Student: The target is an HTH LytTR-type domain-containing protein from Eubacteriales.

Target sequence: MKITIELDENLPDDEIRIHCRRMTEELQKIQEAFASGHMETKRLVLYQGDLECYVDVLDILFFETEGTIVQVHTRDEIYETKQRLYELEEILPNQFLRVSKSTIANVAEIYSLQKSNLSTTSCAAFRNSHKQIFVSRHYSRVLKEKLVEMRMR

Starting nanobody: QVQLVETGGGLVQPGGSLRLSCTASGFFVRFHEMHWVRQAPGKGLEWLSSISKYEGKTSYADSVKGRFTISRDNAKNTLYLQMNSLQPDDTAVYFCARADRGLYRYTIVYWGQGTQVTVSS

Co-folded model of the target and the binder:
């Protein structure tokens, strides 16, 4: 395998270009090493009243609708967005999953899942937070499958 | 460990049909954006089709639209490409790929080993 670096000061952003004859396991390992070592997540533009906040997507525990507004919860804060849950599902990282009609959760941050004594819903708790969400019966099976998938890693 | 294994390639006459399969392990296809890509001899990679996570919205390159159909079976954890009206220009190695897009700086792509499709009279 030959590795070359081409300098082009006119590029708008740095790029990695791989010229290969065939996709190989070795090329897959190279791609994974680049991604895993220095992967940086984007931020969402969220609001607290008139304050515009730039929040790292991975700090978000869950999104929850309240009327026409979506509340966005981190460990210590609550933000708002005008984006709908449907729109958010399309752009959020794969660790986010719709867990009810009103809630998208960061499954990577779920610490425990416990059945509610008063209903058939489950209660999900987040690591290092008192915040909790309810998982509807319809979505409980999908959440369990997602948790299994994440443990495959 | 993420693995993708393509099957169903082979030799087919012009105008014929083939169905490619891609069996996934280490993840569930329902939670990921899945793709078919091909590489003809001496050429670069050509994106053909995708199917979105969850709802399964499909997209196609103009070169294959109307002839190829992407689908998946979540219970079998398998992605499919139905290829109809095959022509010699469709001769290539066909790859399935997992490529989740989102609020990440980089998209990680996982590739299968590929399966050879040859269209020849």
């Amino acid at each position: 395998m030959k590795i070359t670096i081409e300098l082009d000061e006119n590029l708008p952003d740095d790029e990695i270009r791989i010229h290969c004859r065939r996709m190989t396991e070795e090329l897959q390992k190279i791609q994974e090493a680049f991604a895993s070592g220095h992967m940086e997540t984007k931020r969402l533009v969220l609001y607290q009243g008139d304050l515009e906040c730039y929040v790292d997507v991975l700090d978000i525990l869950f999104f929850e609708t309240e009327g026409t507004i979506v509340q966005v919860h981190t460990r210590d804060e609550i933000y708002e967005t005008k984006q709908r849950l449907y729109e958010l599902e399309e752009i959020l990282p794969n660790q986010f999953l719709r867990v009810s009609k009103s809630t998208i959760a960061n499954v990577a941050e779920i610490y425990s899942l416990q059945k509610s004594n008063l209903s058939t819903t489950s209660c999900a708790a987040f690591r290092n937070s008192h915040k909790q969400i309810f998982v509807s019966r319809h979505y409980s099976r999908v959440l369990k499958e997602k948790l299994v998938e994440m443990r495959m890693r | 460990q993420v693995q993708l294994v393509e099957t169903g390639g082979g030799l087919v006459q012009p105008g014929g049909s083939l169905r490619l399969s891609c069996t996934a392990s280490g993840f569930f296809v329902r939670f990921h954006e899945m793709h078919w890509v091909r590489q003809a001899p001496g050429k670069g990679l050509e994106w053909l089709s995708s199917i979105s996570k969850y709802e399964g919205k499909t997209s196609y390159a103009d070169s294959v639209k109307g002839r190829f159909t992407i689908s998946r079976d979540n219970a079998k954890n398998t992605l499919y490409l139905q290829m109809n009206s095959l022509q010699p220009d469709d001769t290539a190695v066909y790859f399935c790929a997992r490529a989740d897009r989102g609020l990440y700086r980089y998209t990680i792509v996982y590739w299968g080993q590929g399966t050879q499709v040859t269209v020849s009279s």

Tutor: Every structure and binding outcome here is computed, not measured.

Student: With each chain numbered sequentially, does the binder mutant Tyr54Gln/Asp100Ser/Leu103Ile become less sticky?

Tutor: No, it is predicted to be about equally sticky. In CDR3, Ile103 keeps the backbone hydrogen bond to target Lys42, trading contacts with target Leu44, Val57 and Ile91 for Thr41 and Leu58. Gln54 still rests on target Leu97, and position 100 stays marginal. The start remains the running best.

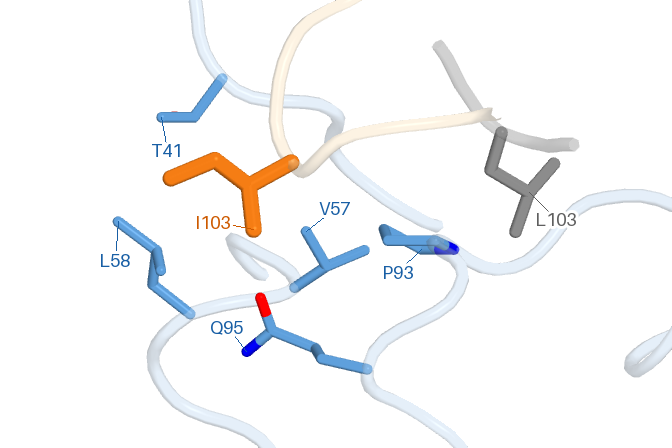
Leu103Ile near target Thr41, Leu58 and Pro93, with the old binder overlaid on the new pose (old side chain gray, new orange, target blue). Throughout, dashed lines are the polar contacts of just the one model drawn; a bond that most other predictions lack is treated as absent in the text.

Student: Quick check on Lys53Arg: gain, loss, or wash?

Tutor: A predicted wash, so it is set aside. In CDR2, arginine keeps lysine's hydrogen bond to the target's Leu92 backbone and adds others to the Glu89 backbone and Asn94, without evident benefit.

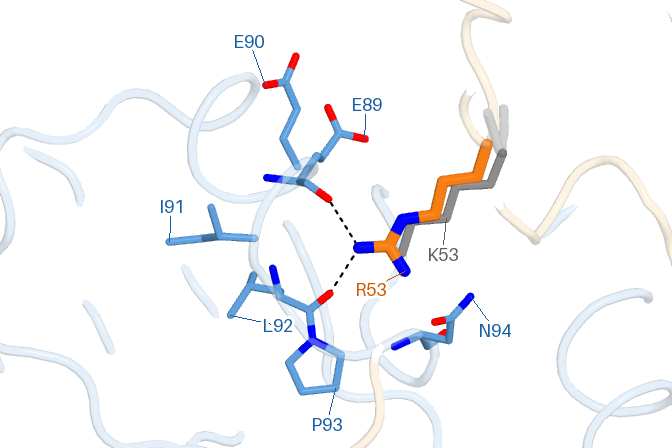
Lys53Arg beside target Glu89, Leu92 and Asn94.

Student: What does Arg30Leu/Arg101Gln/Arg105Tyr do to the strength of the complex?

Tutor: It strengthens the modelled complex and becomes the running best. Arg101 has no stable partner, whereas Gln101 hydrogen-bonds to target Lys42 and pairs backbones with target Asn94. Tyr105 lies against target Lys42 and bonds to the Arg43 backbone next door. These CDR3 gains apparently outweigh losing the salt bridges of Arg30 and Arg105 to target Glu145 and Glu40.

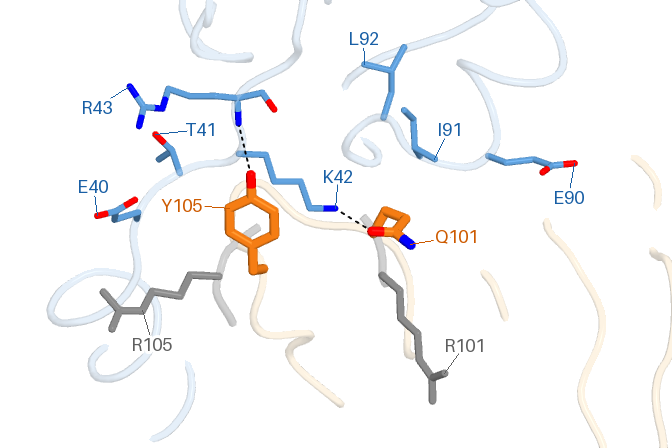
Arg101Gln/Arg105Tyr near target Glu40, Lys42 and Arg43.

Student: Choose one label for the reversal Gln101Arg: beneficial, detrimental, or neutral.

Tutor: Strongly detrimental, by prediction. Arginine contacts target Glu90 and Ile91 instead of bonding to Lys42 and Asn94. This isolates position 101, where the shorter, neutral glutamine seems to fit better, and it stays.

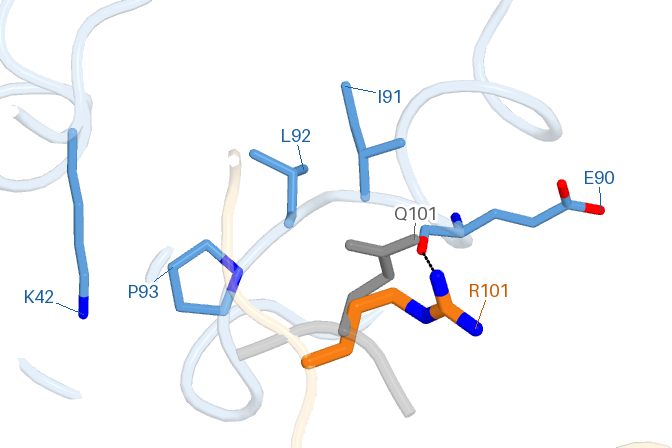
Gln101Arg near target Lys42, Glu90 and Ile91.

Student: Relative to the running best, is Phe28Asp/Gly102Lys/Tyr110Glu a tighter or a looser binder?

Tutor: Much looser, as modelled. In CDR1, Asp28 loses the ring's packing against target Val148, Glu149 and Met152. Glu110 lets go of target Gln28 and Glu32, Lys102 lacks glycine's backbone bond to target Lys42, and the binder shifts. Each new charge may be repelled by a like one, but their effects can't be separated.

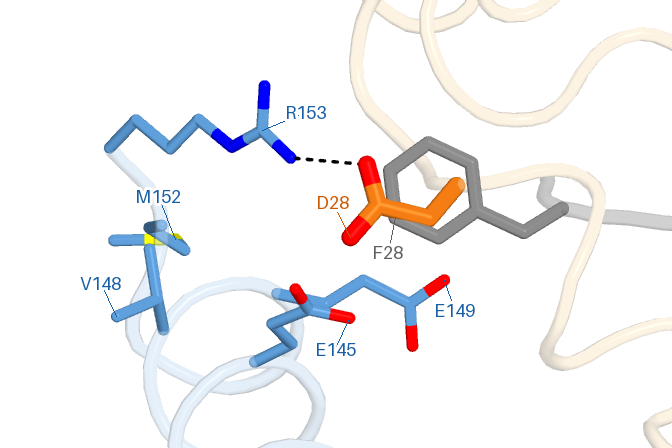
Phe28Asp beside target Val148, Glu149 and Met152.

Student: Is Phe28His/Gln101Glu/Leu103Glu likely to make the binder stickier?

Tutor: No, it is expected to be far less sticky. No reliable arrangement emerges, so the new contacts are unknown. Phe28 normally covers target Val148 and Met152, and Leu103 meets target Leu58 and Pro93. Polar replacements plausibly suit those greasy patches poorly.

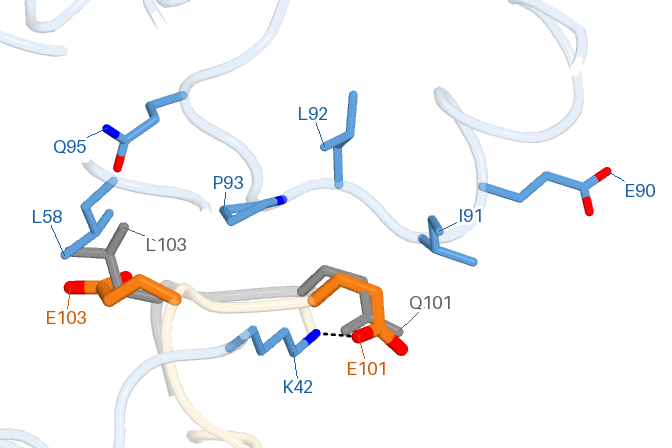
Gln101Glu/Leu103Glu with target Lys42, Leu58 and Pro93.

Student: With Gly26Met/Tyr54Leu/Ile108Thr, does the binder become less sticky?

Tutor: No, predicted binding is about the same, and the running best stands. Met26 gains packing on target Met152, while Leu54 only grazes target Leu97 and Thr108 gives up most of isoleucine's contact with target Gln31, Glu32 and Ala35. Gains and losses may cancel.

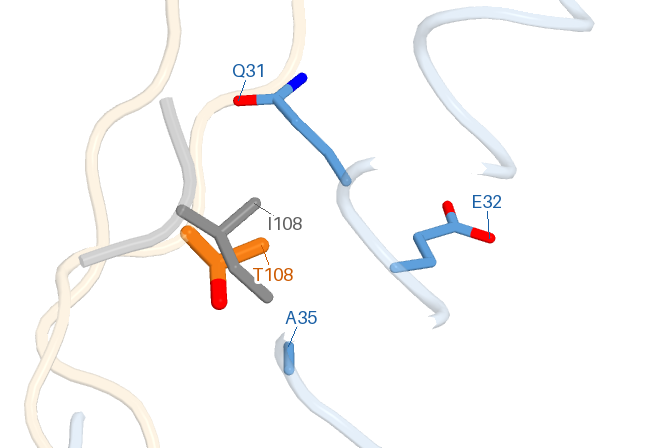
Ile108Thr near target Gln31, Glu32 and Ala35.

Student: And His32Leu/Gln101Val/Leu103Asn: gain, loss, or wash?

Tutor: A large predicted loss, with no trustworthy placement of the binder. Leucine and valine side chains cannot supply the hydrogen bonds that His32 and Gln101 make to target Glu149 and Lys42, and Asn103 is polar where leucine meets target Leu58 and Pro93. Any of these could contribute.

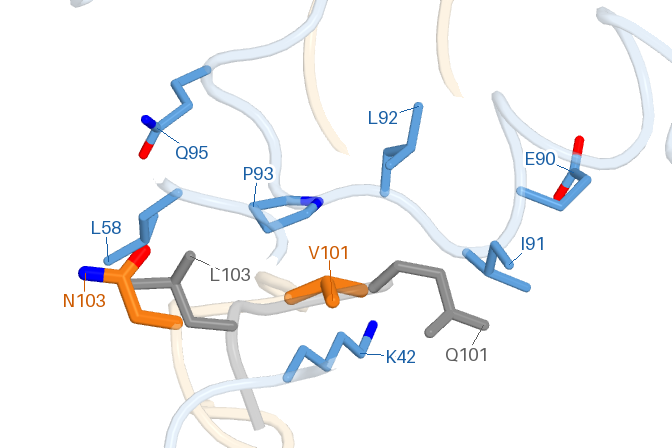
Gln101Val/Leu103Asn with target Lys42, Leu58 and Pro93.

Student: What does Phe28Arg/Tyr54Trp/Tyr104Phe do to the complex?

Tutor: It greatly weakens predicted binding and leaves the geometry uncertain. Arg28 removes the ring lying on target Val148 and Met152, Trp54 adds bulk where tyrosine meets target Leu97, and Phe104 drops a hydroxyl from a residue touching target Ser36, Met39 and Thr41. Every mutant lacking Phe28 so far fares badly, though none isolates it.

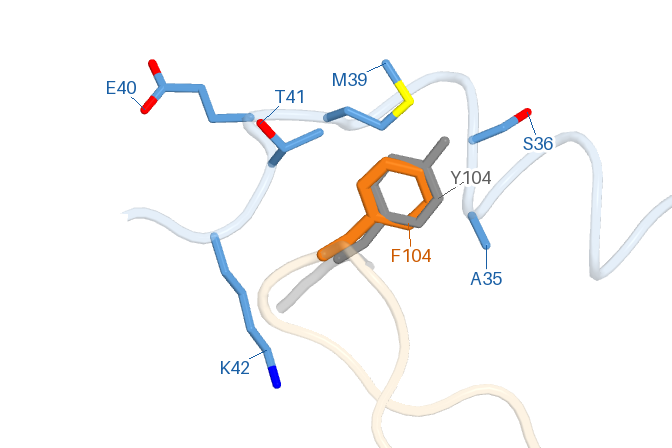
Tyr104Phe with target Ala35, Ser36, Met39 and Thr41.

Student: Is Tyr54Leu alone beneficial, detrimental, or neutral?

Tutor: Beneficial in the prediction, and it becomes the running best. Leucine only brushes target Leu97 and Val142, where tyrosine packs on Leu97, so local contacts don't explain it. The gain may come from the binder resettling: Gln101 exchanges its bond to target Lys42 for bonds to the Glu89 and Leu92 backbones, and Leu103 packs against target Lys42.

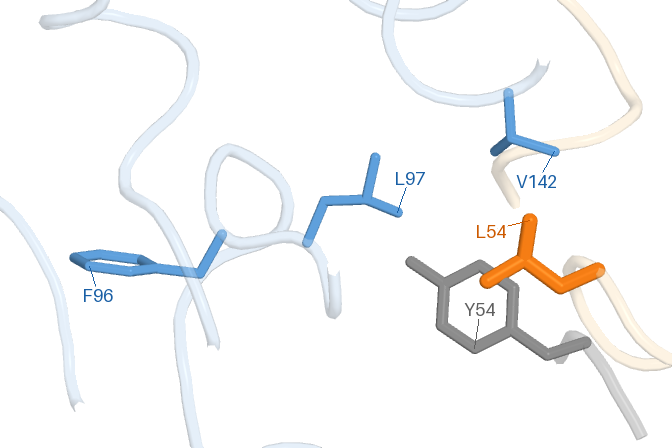
Tyr54Leu near target Phe96, Leu97 and Val142.

Student: Is Phe27Ser/Phe28Leu/Leu103Phe tighter or looser than that running best?

Tutor: Looser, as computed. Ser27 largely loses the packing on target Glu149, and Leu28 no longer reaches target Val148. Phe103 occupies much the same site as leucine, touching target Ile91 rather than Pro93. Thinner CDR1 packing is a plausible cause.

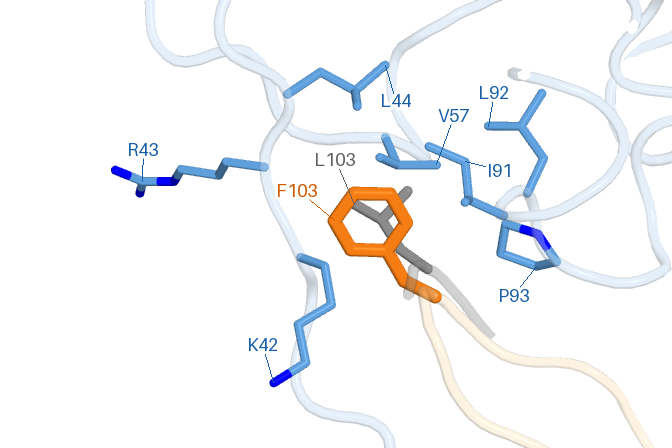
Leu103Phe among target Lys42, Leu44, Val57 and Ile91.

Student: Is Lys53Arg/Glu55Lys/Tyr106Ser likely to make the binder stickier?

Tutor: Yes, it is predicted to be stickier and becomes the running best. Unlike the unpartnered Glu55, Lys55 forms a salt bridge with target Glu90. Arg53 replaces glancing contacts with hydrogen bonds to the target's Glu89 and Leu92 backbones, while position 106 has no lasting contact either way. Lys53Arg alone makes little difference in the starting design, so the charge reversal may matter, but it is not isolated.

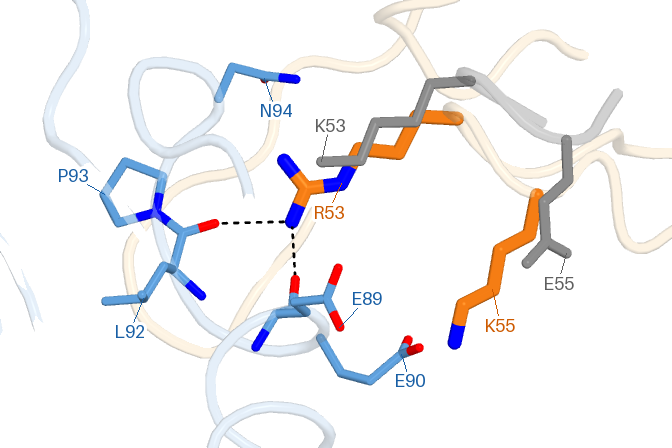
Lys53Arg/Glu55Lys beside target Glu89, Glu90 and Leu92.

Student: With Tyr104Ile/Ile108Val/Val109Leu, does the binder become less sticky?

Tutor: Yes, far less, by prediction. In the running best, Tyr104 lies against target Leu44 and Ile91 and pairs backbones with the latter. Ile104 holds none of this. Positions 108 and 109 are peripheral before and after, making the lost tyrosine the likeliest cause.

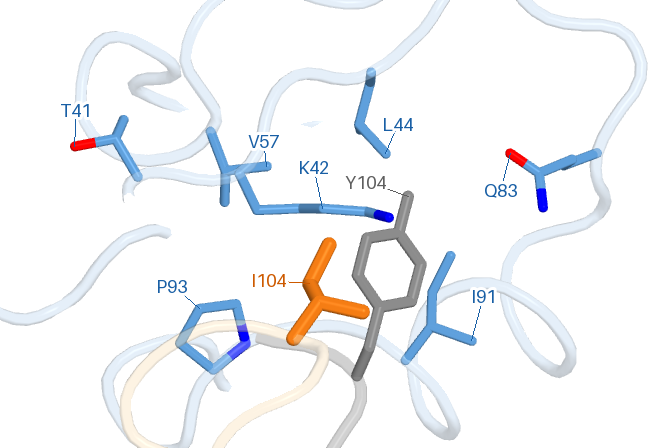
Tyr104Ile near target Leu44, Val57 and Ile91.

Student: Tyr104Ser/Tyr105Leu/Val109Lys: gain, loss, or wash?

Tutor: A large computed loss. Ser104 merely skims target Lys42, abandoning Leu44 and Ile91. Leu105 loses tyrosine's contact with target His38, and Lys109 finds no stable partner. The binder moves, and Gln101's backbone pairing with target Asn94 breaks, suggesting that the rings help seat CDR3.

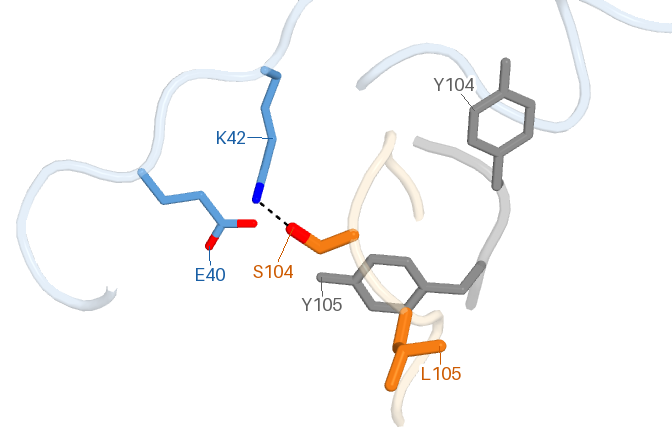
Tyr104Ser/Tyr105Leu near target Glu40 and Lys42, with the old binder overlaid on the new pose.

Student: What does Gln101Met do to the strength of the complex?

Tutor: It weakens the modelled complex sharply. Glutamine packs on target Pro93 and hydrogen-bonds with Asn94, but methionine hardly engages either. The binder shifts, and Leu103 leaves target Lys42, Arg43 and Val57. Methionine is similar in size, so the polar amide probably matters.

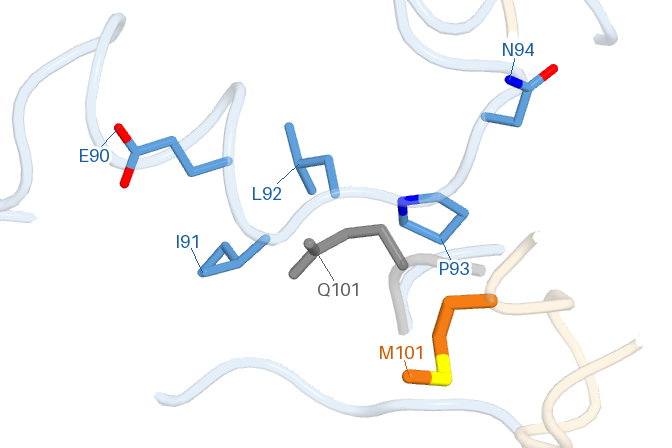
Gln101Met beside target Pro93 and Asn94.

Student: Which design is best overall?

Tutor: The one carrying Arg30Leu/Lys53Arg/Tyr54Leu/Glu55Lys/Arg101Gln/Arg105Tyr/Tyr106Ser. It is predicted to bind far better than the start, with a confidently modelled interface.

Final sequence: QVQLVETGGGLVQPGGSLRLSCTASGFFVLFHEMHWVRQAPGKGLEWLSSISRLKGKTSYADSVKGRFTISRDNAKNTLYLQMNSLQPDDTAVYFCARADQGLYYSTIVYWGQGTQVTVSS

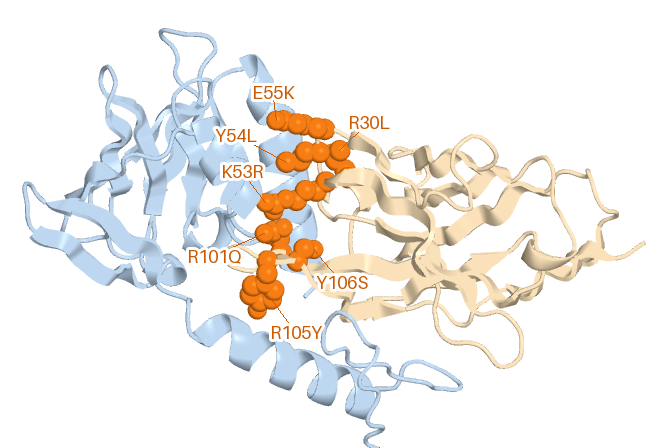
The final complex, with the target pale blue, the binder pale orange and side chains differing from the start as orange spheres.

Student: What does this target want from a binder?

Tutor: Most clearly, the predictions favor glutamine at binder position 101, beside target Pro93 and Asn94. Arginine or methionine there is costly on its own. Leucine at 54, near target Leu97, also beats tyrosine as a single replacement.

The remaining evidence comes from combined replacements. In CDR3, the predictions favor an aliphatic residue at 103, Tyr104 against target Leu44 and Ile91, and Tyr105 on target His38. In CDR2, they favor Arg53 with Lys55, facing the target's Glu89 backbone and acidic Glu90. In CDR1, they favor keeping Phe27, Phe28 and His32 on the target helix around Glu149, where the unvaried binder Phe31 also packs. They argue against charged or polar side chains at 28 and 103, and against trading Tyr104 for something smaller.